# Minibinder substitutions against an ascorbate-specific PTS system EIIA component

The target was the ascorbate-specific PTS system EIIA component from Bacillaceae.

Target sequence: MKQLRKNHISILTEAKDWRAAIELSGQLLVHSGAVTEQYVESMIASVEDNGPYIVIAPGIAIAHARPNESVKENALALAIFKEPVAFHSKENDPVDLVFSFSAKGDESHLKMIEQLSMFLMEEEQVNALRNASTIEEAYQIISKGDEGNE

Starting minibinder: SKEKMRRLLKKVAEAYAQSQEIIKELDLSLSDKRFIGVFAMLLYDVPEDPNALNLGEKYVRKLKDKEAKERMLKIVEEVRKVLN

Here is the predicted structure of the unmutated complex.
């Protein structure tokens, strides 16, 4: 996952609710200039409208919205919550890994999902990431998982 | 067209619900659950893009559980019919 930078990773104790969790992950993208605040609002609205479809597996959410003018760069962020957050997913709650990503177009959107999905299929990598104590550890785990995916 | 998009979104919501029933009904590996979860999310993201469905089908074909794979392939077929 080449778009993930150290300043796009946060390790947090808790979030008030799923909306706050998405906000905290998405603010990493806002602060770096990859998206505007409207993009974070769009991510939250998508879950309000469709339910927690972004919770794709036990403990893992992928916050995102469709490409639109609020996206300035393709980017990926991760917020890790040491106290897992309820997203009200029937099968996959609670969530401790909240990824967020932005894509400038449909092709980049699908490529981002594919790259992230390939990483998330490796149980050992996901468990290591979940248990990372520092941003550097999390960054190293993700960087190793992205080798050969250019 | 608005009408095609409405039919597609309705089919996607049905496909998502069916995929969640498969996860609930079958004793699937974590790997299989993750593939199904990514498939369902892809449908919500870009329901009108056949490349999204094709990518989702690629993940469905990687499922280890035979019954899950057969049921999910039927879901792919149903979505593709509306998309065409």
């Amino acid at each position: 996952m080449k778009q993930l930078r150290k300043n796009h990773i946060s390790i947090l104790t808790e979030a008030k609710d799923w909306r706050a969790a998405i906000e905290l992950s998405g603010q990493l993208l806002v602060h770096s200039g990859a998206v505007t605040e409207q993009y974070v609002e769009s991510m939250i609205a998508s879950v309000e409208d469709n339910g927690p479809y972004i919770v794709i597996a036990p403990g893992i959410a992928i916050a995102h919205a469709r490409p639109n003018e609020s996206v300035k760069e393709n980017a990926l962020a991760l917020a890790i919550f040491k106290e897992p957050v309820a997203f009200h997913s029937k099968e996959n709650d609670p969530v401790d890994l909240v990824f967020s990503f932005s894509a400038k177009g449909d092709e980049s959107h699908l490529k981002m999902i594919e790259q992230l999905s390939m990483f998330l299929m490796e149980e050992e990598q996901v468990n290591a990431l979940r248990n990372a104590s520092t941003i550097e550890e999390a960054y190293q785990i993700i960087s190793k998982g992205d080798e050969g995916n250019e | 067209s608005k009408e095609k998009m409405r039919r597609l979104l309705k089919k996607v919501a049905e496909a998502y619900a069916q995929s969640q029933e498969i996860i609930k009904e079958l004793d699937l590996s974590l790997s299989d659950k993750r593939f199904i979860g990514v498939f369902a999310m892809l449908l919500y993201d870009v329901p009108e893009d056949p490349n999204a469905l094709n990518l989702g089908e690629k993940y469905v074909r990687k499922l280890k559980d035979k019954e899950a794979k057969e049921r999910m392939l039927k879901i792919v077929e149903e979505v593709r019919k509306v998309l065409n």

All structures and changes in binding described here were computed predictions, not measurements.

## Round 1: E48->D

Binder E48, in helix 2, formed a salt bridge with target R66 but lay near the like charge of target D106. Aspartate ranked about the same, so the starting design remained the running best. The shorter side chain hardly reached R66, suggesting that the bridge contributed little overall.

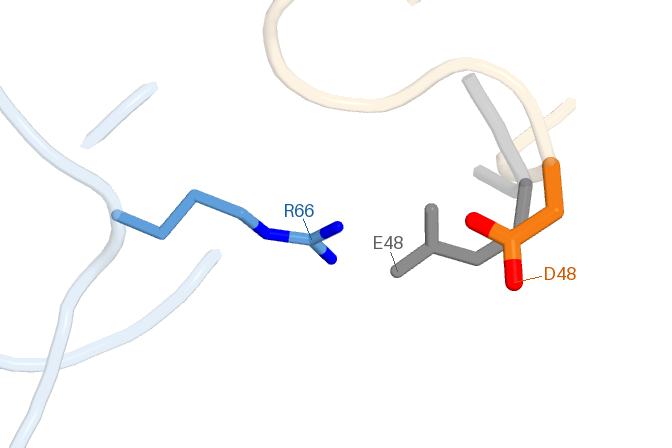
E48->D beside target R66, with the old side chain in gray, the new one in orange and the target in blue. In every panel, a dashed line is a polar contact in that particular model; some don't hold up in repeat predictions, and the text doesn't count them.

## Round 2: L42->M

Binder L42, in helix 2, rested against target I113. Methionine left predicted binding essentially unchanged and was not kept. It met the same isoleucine, which apparently accepted either hydrophobic partner.

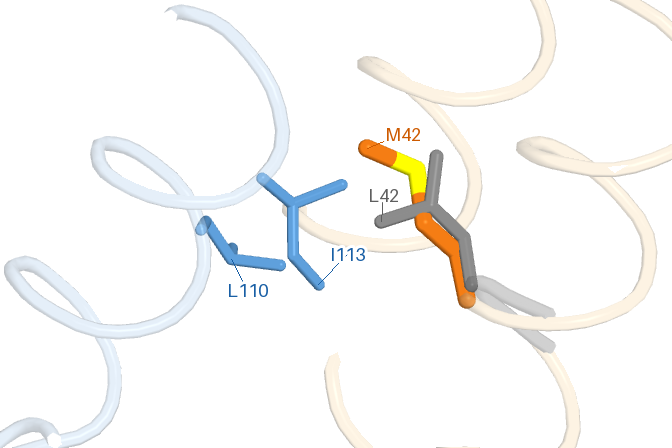
L42->M with target L110 and I113.

## Round 3: F35->A

The ring of binder F35, in helix 2, lay against target M121. Alanine ranked level with the running best and was set aside. It only grazed M121, but binder Y59 gained contact with that residue, possibly compensating.

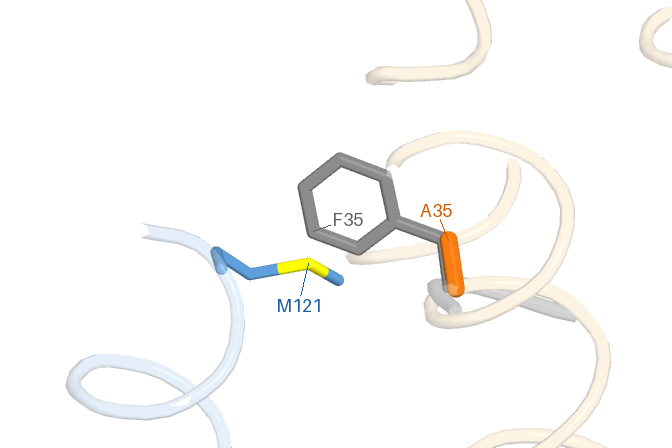
F35->A beside target M121.

## Round 4: F35->L

Leucine next replaced the same ring beside target M121. There was no clear predicted gain or loss, and F35 stayed. Leucine preserved the contact, which evidently did not require an aromatic side chain.

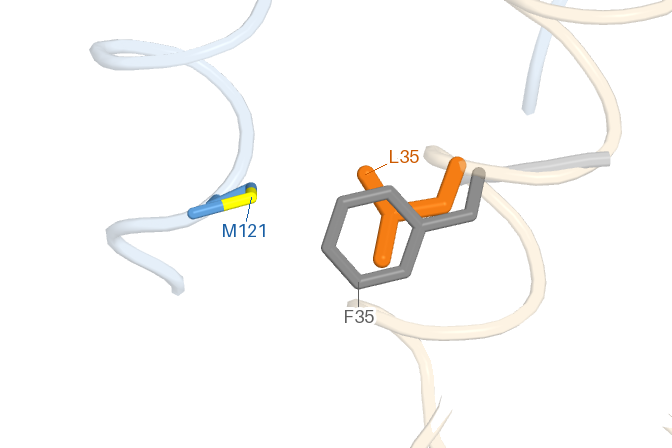
F35->L beside target M121.

## Round 5: L55->M

In helix 3, binder L55 touched target E114. The methionine variant ranked similarly and was not adopted. Its side chain met target L110 instead, perhaps trading one modest contact for another.

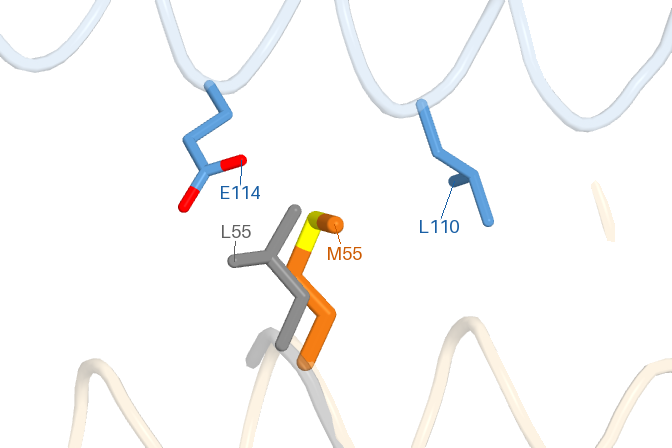
L55->M with target L110 and E114.

## Round 6: K58->R

Binder K58, also in helix 3, made a salt bridge with target E114. Arginine was predicted to bind about equally well, so lysine remained. The bridge survived, consistent with either positive group serving here.

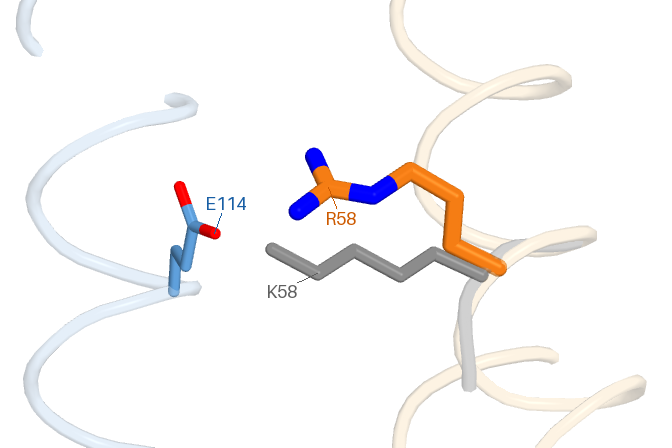
K58->R beside target E114.

## Round 7: N51->S

Binder N51, in helix 3, only brushed target L110. Serine made no appreciable difference to the ranking and was dropped. Its contact with L110 was just as marginal.

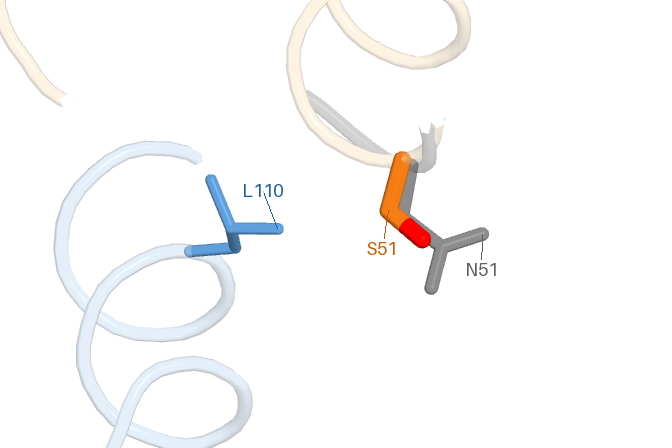
N51->S near target L110.

## Round 8: K24->R

In helix 1, binder K24 lay against target E91. Arginine was not expected to alter affinity, and the running best stood. It added a salt bridge with E91, but binder I23 lost contact with that residue, which may have offset any benefit.

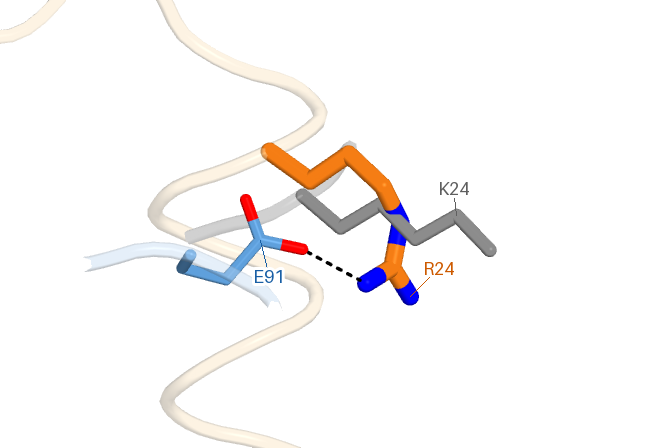
K24->R beside target E91.

## Round 9: N51->Q

Glutamine lengthened binder N51, which had scarcely reached target L110. The variant ranked alongside the running best without replacing it. Contact remained faint, as with serine, suggesting that these polar side chains contributed little here.

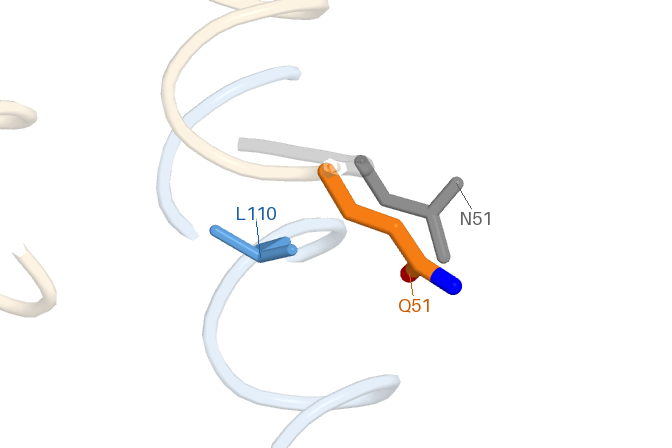
N51->Q near target L110.

## Round 10: R34->V

Binder R34, in helix 2, touched target A57, M121 and V126 and hydrogen-bonded to the backbone of target L120, while lying near the positive charge of target R130. Valine brought a large predicted gain and entered the running best.

V34 nestled against target I56 and L120. Binder L30 gained contact with target V126, and binder S31 with target M121, while binder V38 loosened from target S117. A compact nonpolar group probably suited this hydrophobic patch and relieved charge repulsion, outweighing the lost hydrogen bond.

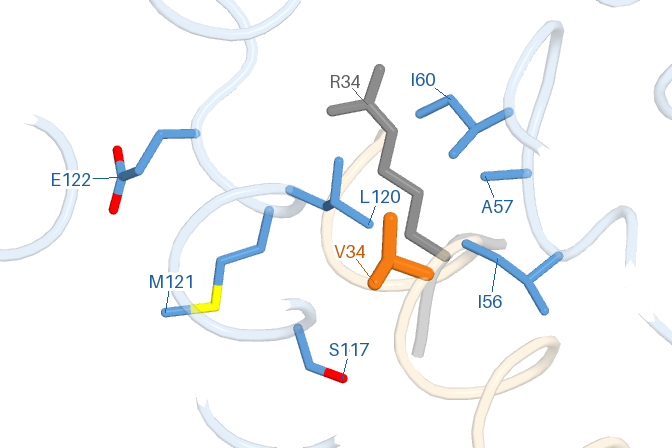
R34->V among target I56, A57, L120 and M121.

## Round 11: V38->W

One helical turn along, binder V38 made only glancing contact with target I56, I113 and S117. The tryptophan variant was predicted to bind far worse and was discarded.

The indole pressed against those same residues, but binder V34 lost contact with target I56. The bulky ring may have disturbed the seating of helix 2: a loosely contacting residue does not necessarily have room to grow.

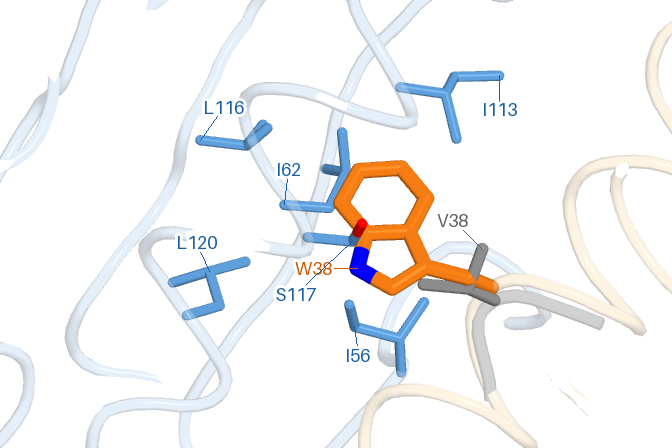
V38->W among target I56, I113 and S117.

## Round 12: L30->K

Binder L30, in helix 2, leaned on target E123 and V126. Lysine caused a large predicted loss, so leucine was retained.

K30 formed a salt bridge with E123 but gave up V126, and binder V34 again parted from target I56. The charge pair probably could not repay the lost nonpolar packing and the cost of stripping water from lysine.

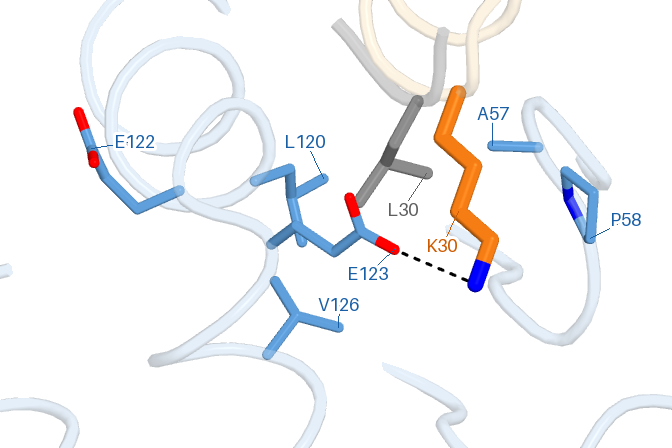
L30->K with target P58, E123 and V126.

## Round 13: Q18->E

Binder Q18, in helix 1, had no persistent contact with the target. Glutamate ranked about the same and was not carried forward. It found no partner either, which likely explained the indifference.

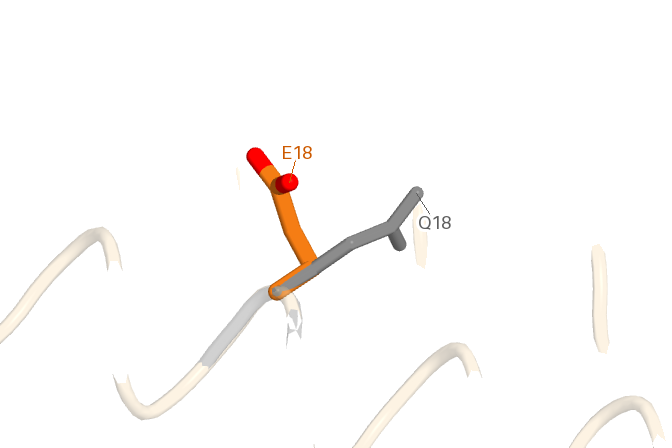
Q18->E, with no target residue close enough to be drawn.

## Round 14: A40->K

Binder A40, in helix 2, likewise lacked a regular partner on the target. Lysine was expected to enhance affinity and joined V34 in the running best.

Its long side chain reached target E91 to form a salt bridge, and binder Q20 gained a hydrogen bond to the same glutamate. Binder M41 also met target I54, and binder D45 formed a salt bridge with target R66. Together these plausibly outweighed the packing lost by binder I23, L30 and S31.

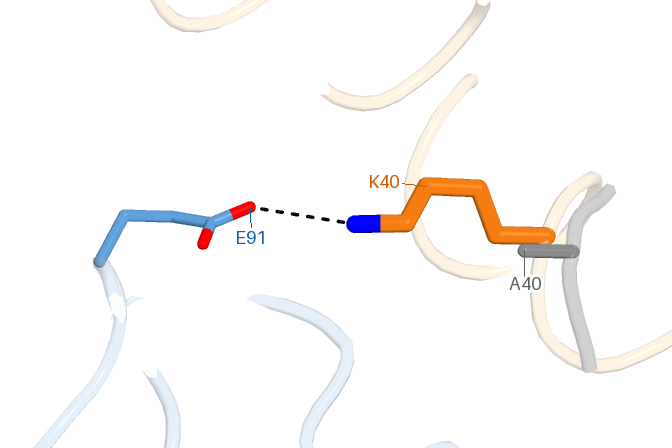
A40->K beside target E91.

## Round 15: Q20->S

Binder Q20, in helix 1, now lay against target E91 and hydrogen-bonded to it. Serine left the ranking much as it was, and glutamine stayed. Serine kept a hydrogen bond without the packing, so that packing seemed dispensable.

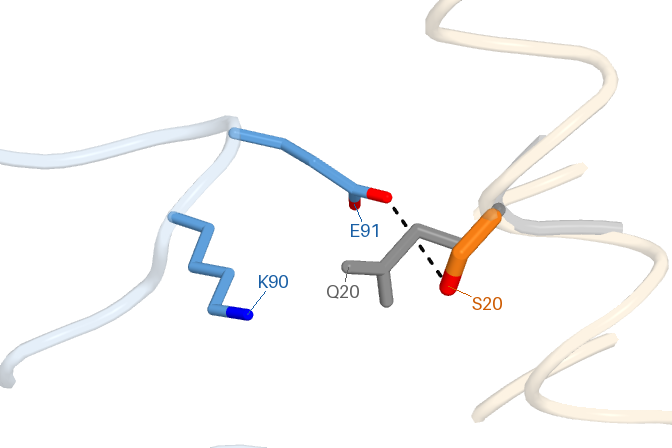
Q20->S with target K90 and E91.

## Round 16: Y44->K

Binder Y44, in helix 2, rested on target N50 and Y53. Lysine was predicted to bind comparably and was not adopted. It touched the same residues, its methylene chain perhaps standing in for the ring, although binder M41 lost contact with target I54.

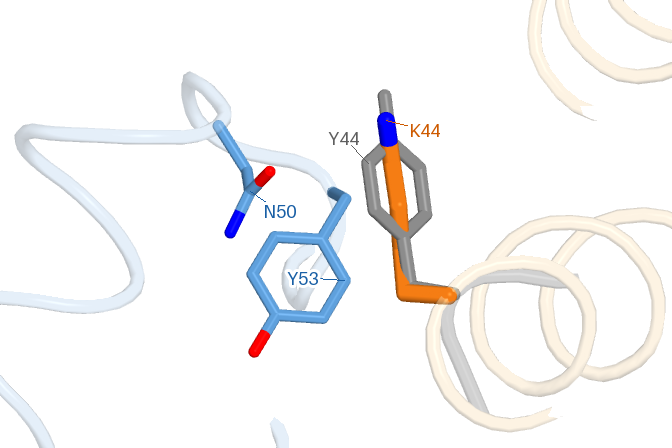
Y44->K with target N50 and Y53.

## Round 17: F35->I

Binder F35 still lay against target M121. The isoleucine variant ranked better and became the running best.

I35 kept that contact while its neighbors adjusted: binder K33 reached target P58, and binder V34 met target I56. Binder Y59 exchanged contact with target S117 for a hydrogen bond to target E114. Isoleucine's branching close to the backbone may have improved the local fit. However, alanine and leucine had been tried before V34 and K40 were present, so the difference could not be assigned to shape alone.

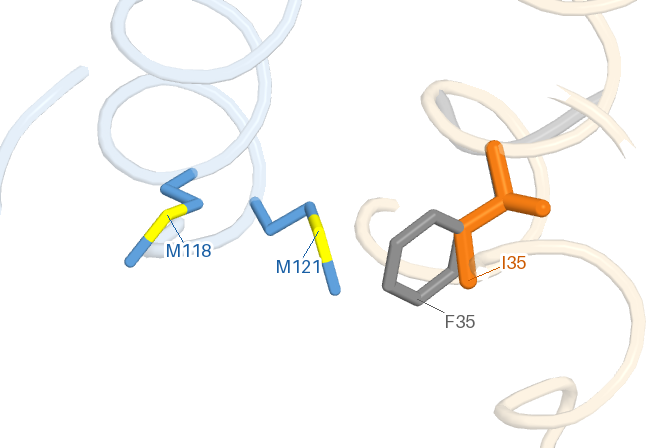
F35->I with target M118 and M121.

## Round 18: Y44->N

Asparagine replaced the binder tyrosine that contacted target N50 and Y53. Predicted affinity hardly moved, and Y44 was retained. The smaller residue touched only Y53, suggesting, as lysine had, that the ring was not essential.

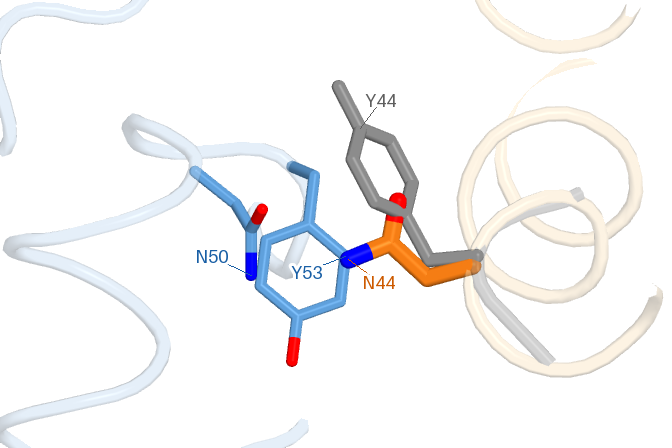
Y44->N with target N50 and Y53.

## Round 19: Y59->L

Binder Y59, in helix 3, lay across target E114, M118 and M121 and hydrogen-bonded to E114. Leucine ranked on a par with the running best and was not kept. It settled against target S117 instead. New contacts of binder L55, K58 and K62 with target I113, E114 and M118, respectively, may have made up the difference.

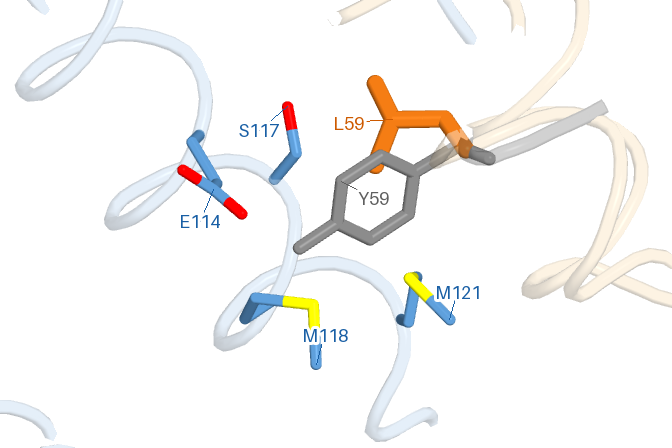
Y59->L with target E114, S117, M118 and M121.

## The final design: R34->V, F35->I and A40->K

The overall best design came from round 17 and was predicted to bind far better than the start, with a confidently modelled interface.

Final sequence: SKEKMRRLLKKVAEAYAQSQEIIKELDLSLSDKVIIGVFKMLLYDVPEDPNALNLGEKYVRKLKDKEAKERMLKIVEEVRKVLN

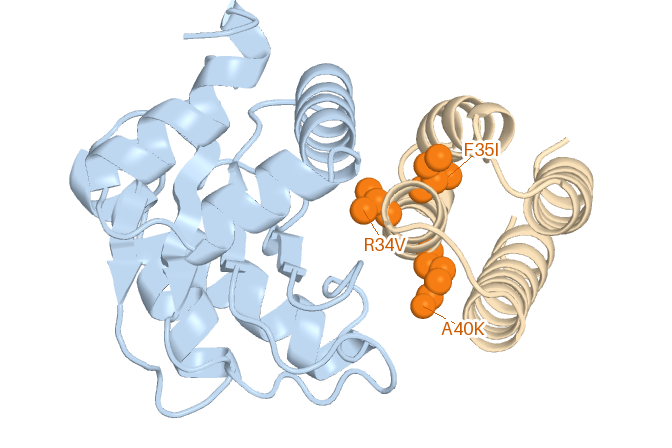
The final complex, with the target pale blue, the binder pale orange and the side chains from R34->V, F35->I and A40->K as orange spheres.

## What the predictions favored

The predictions favored a binder whose helix 2 laid compact hydrophobic side chains against target I56, I113, L120 and M121: valine at 34 and 38, isoleucine at 35, and leucine or methionine at 42, with leucine nearby at 30. Binder M41 packed broadly, including against target Y53, I56 and I113, and binder D45 engaged target R66 and H109. Neither was substituted, so their importance was inferred from contacts alone.

Around this core, the models favored lysine at binder position 40, although its salt bridge to target E91 was not evident in the final interface. Glutamine or serine at binder position 20 could hydrogen-bond to that glutamate, and lysine or arginine at 58 could pair with target E114. Binder positions 18, 24, 44, 48, 51, 55 and 59 tolerated the alternatives tried.

The choices to avoid were arginine at binder position 34, lysine at 30 and tryptophan at 38. Along this stretch, the predictions favored a close nonpolar fit over an extra hydrogen bond, a salt bridge or sheer bulk.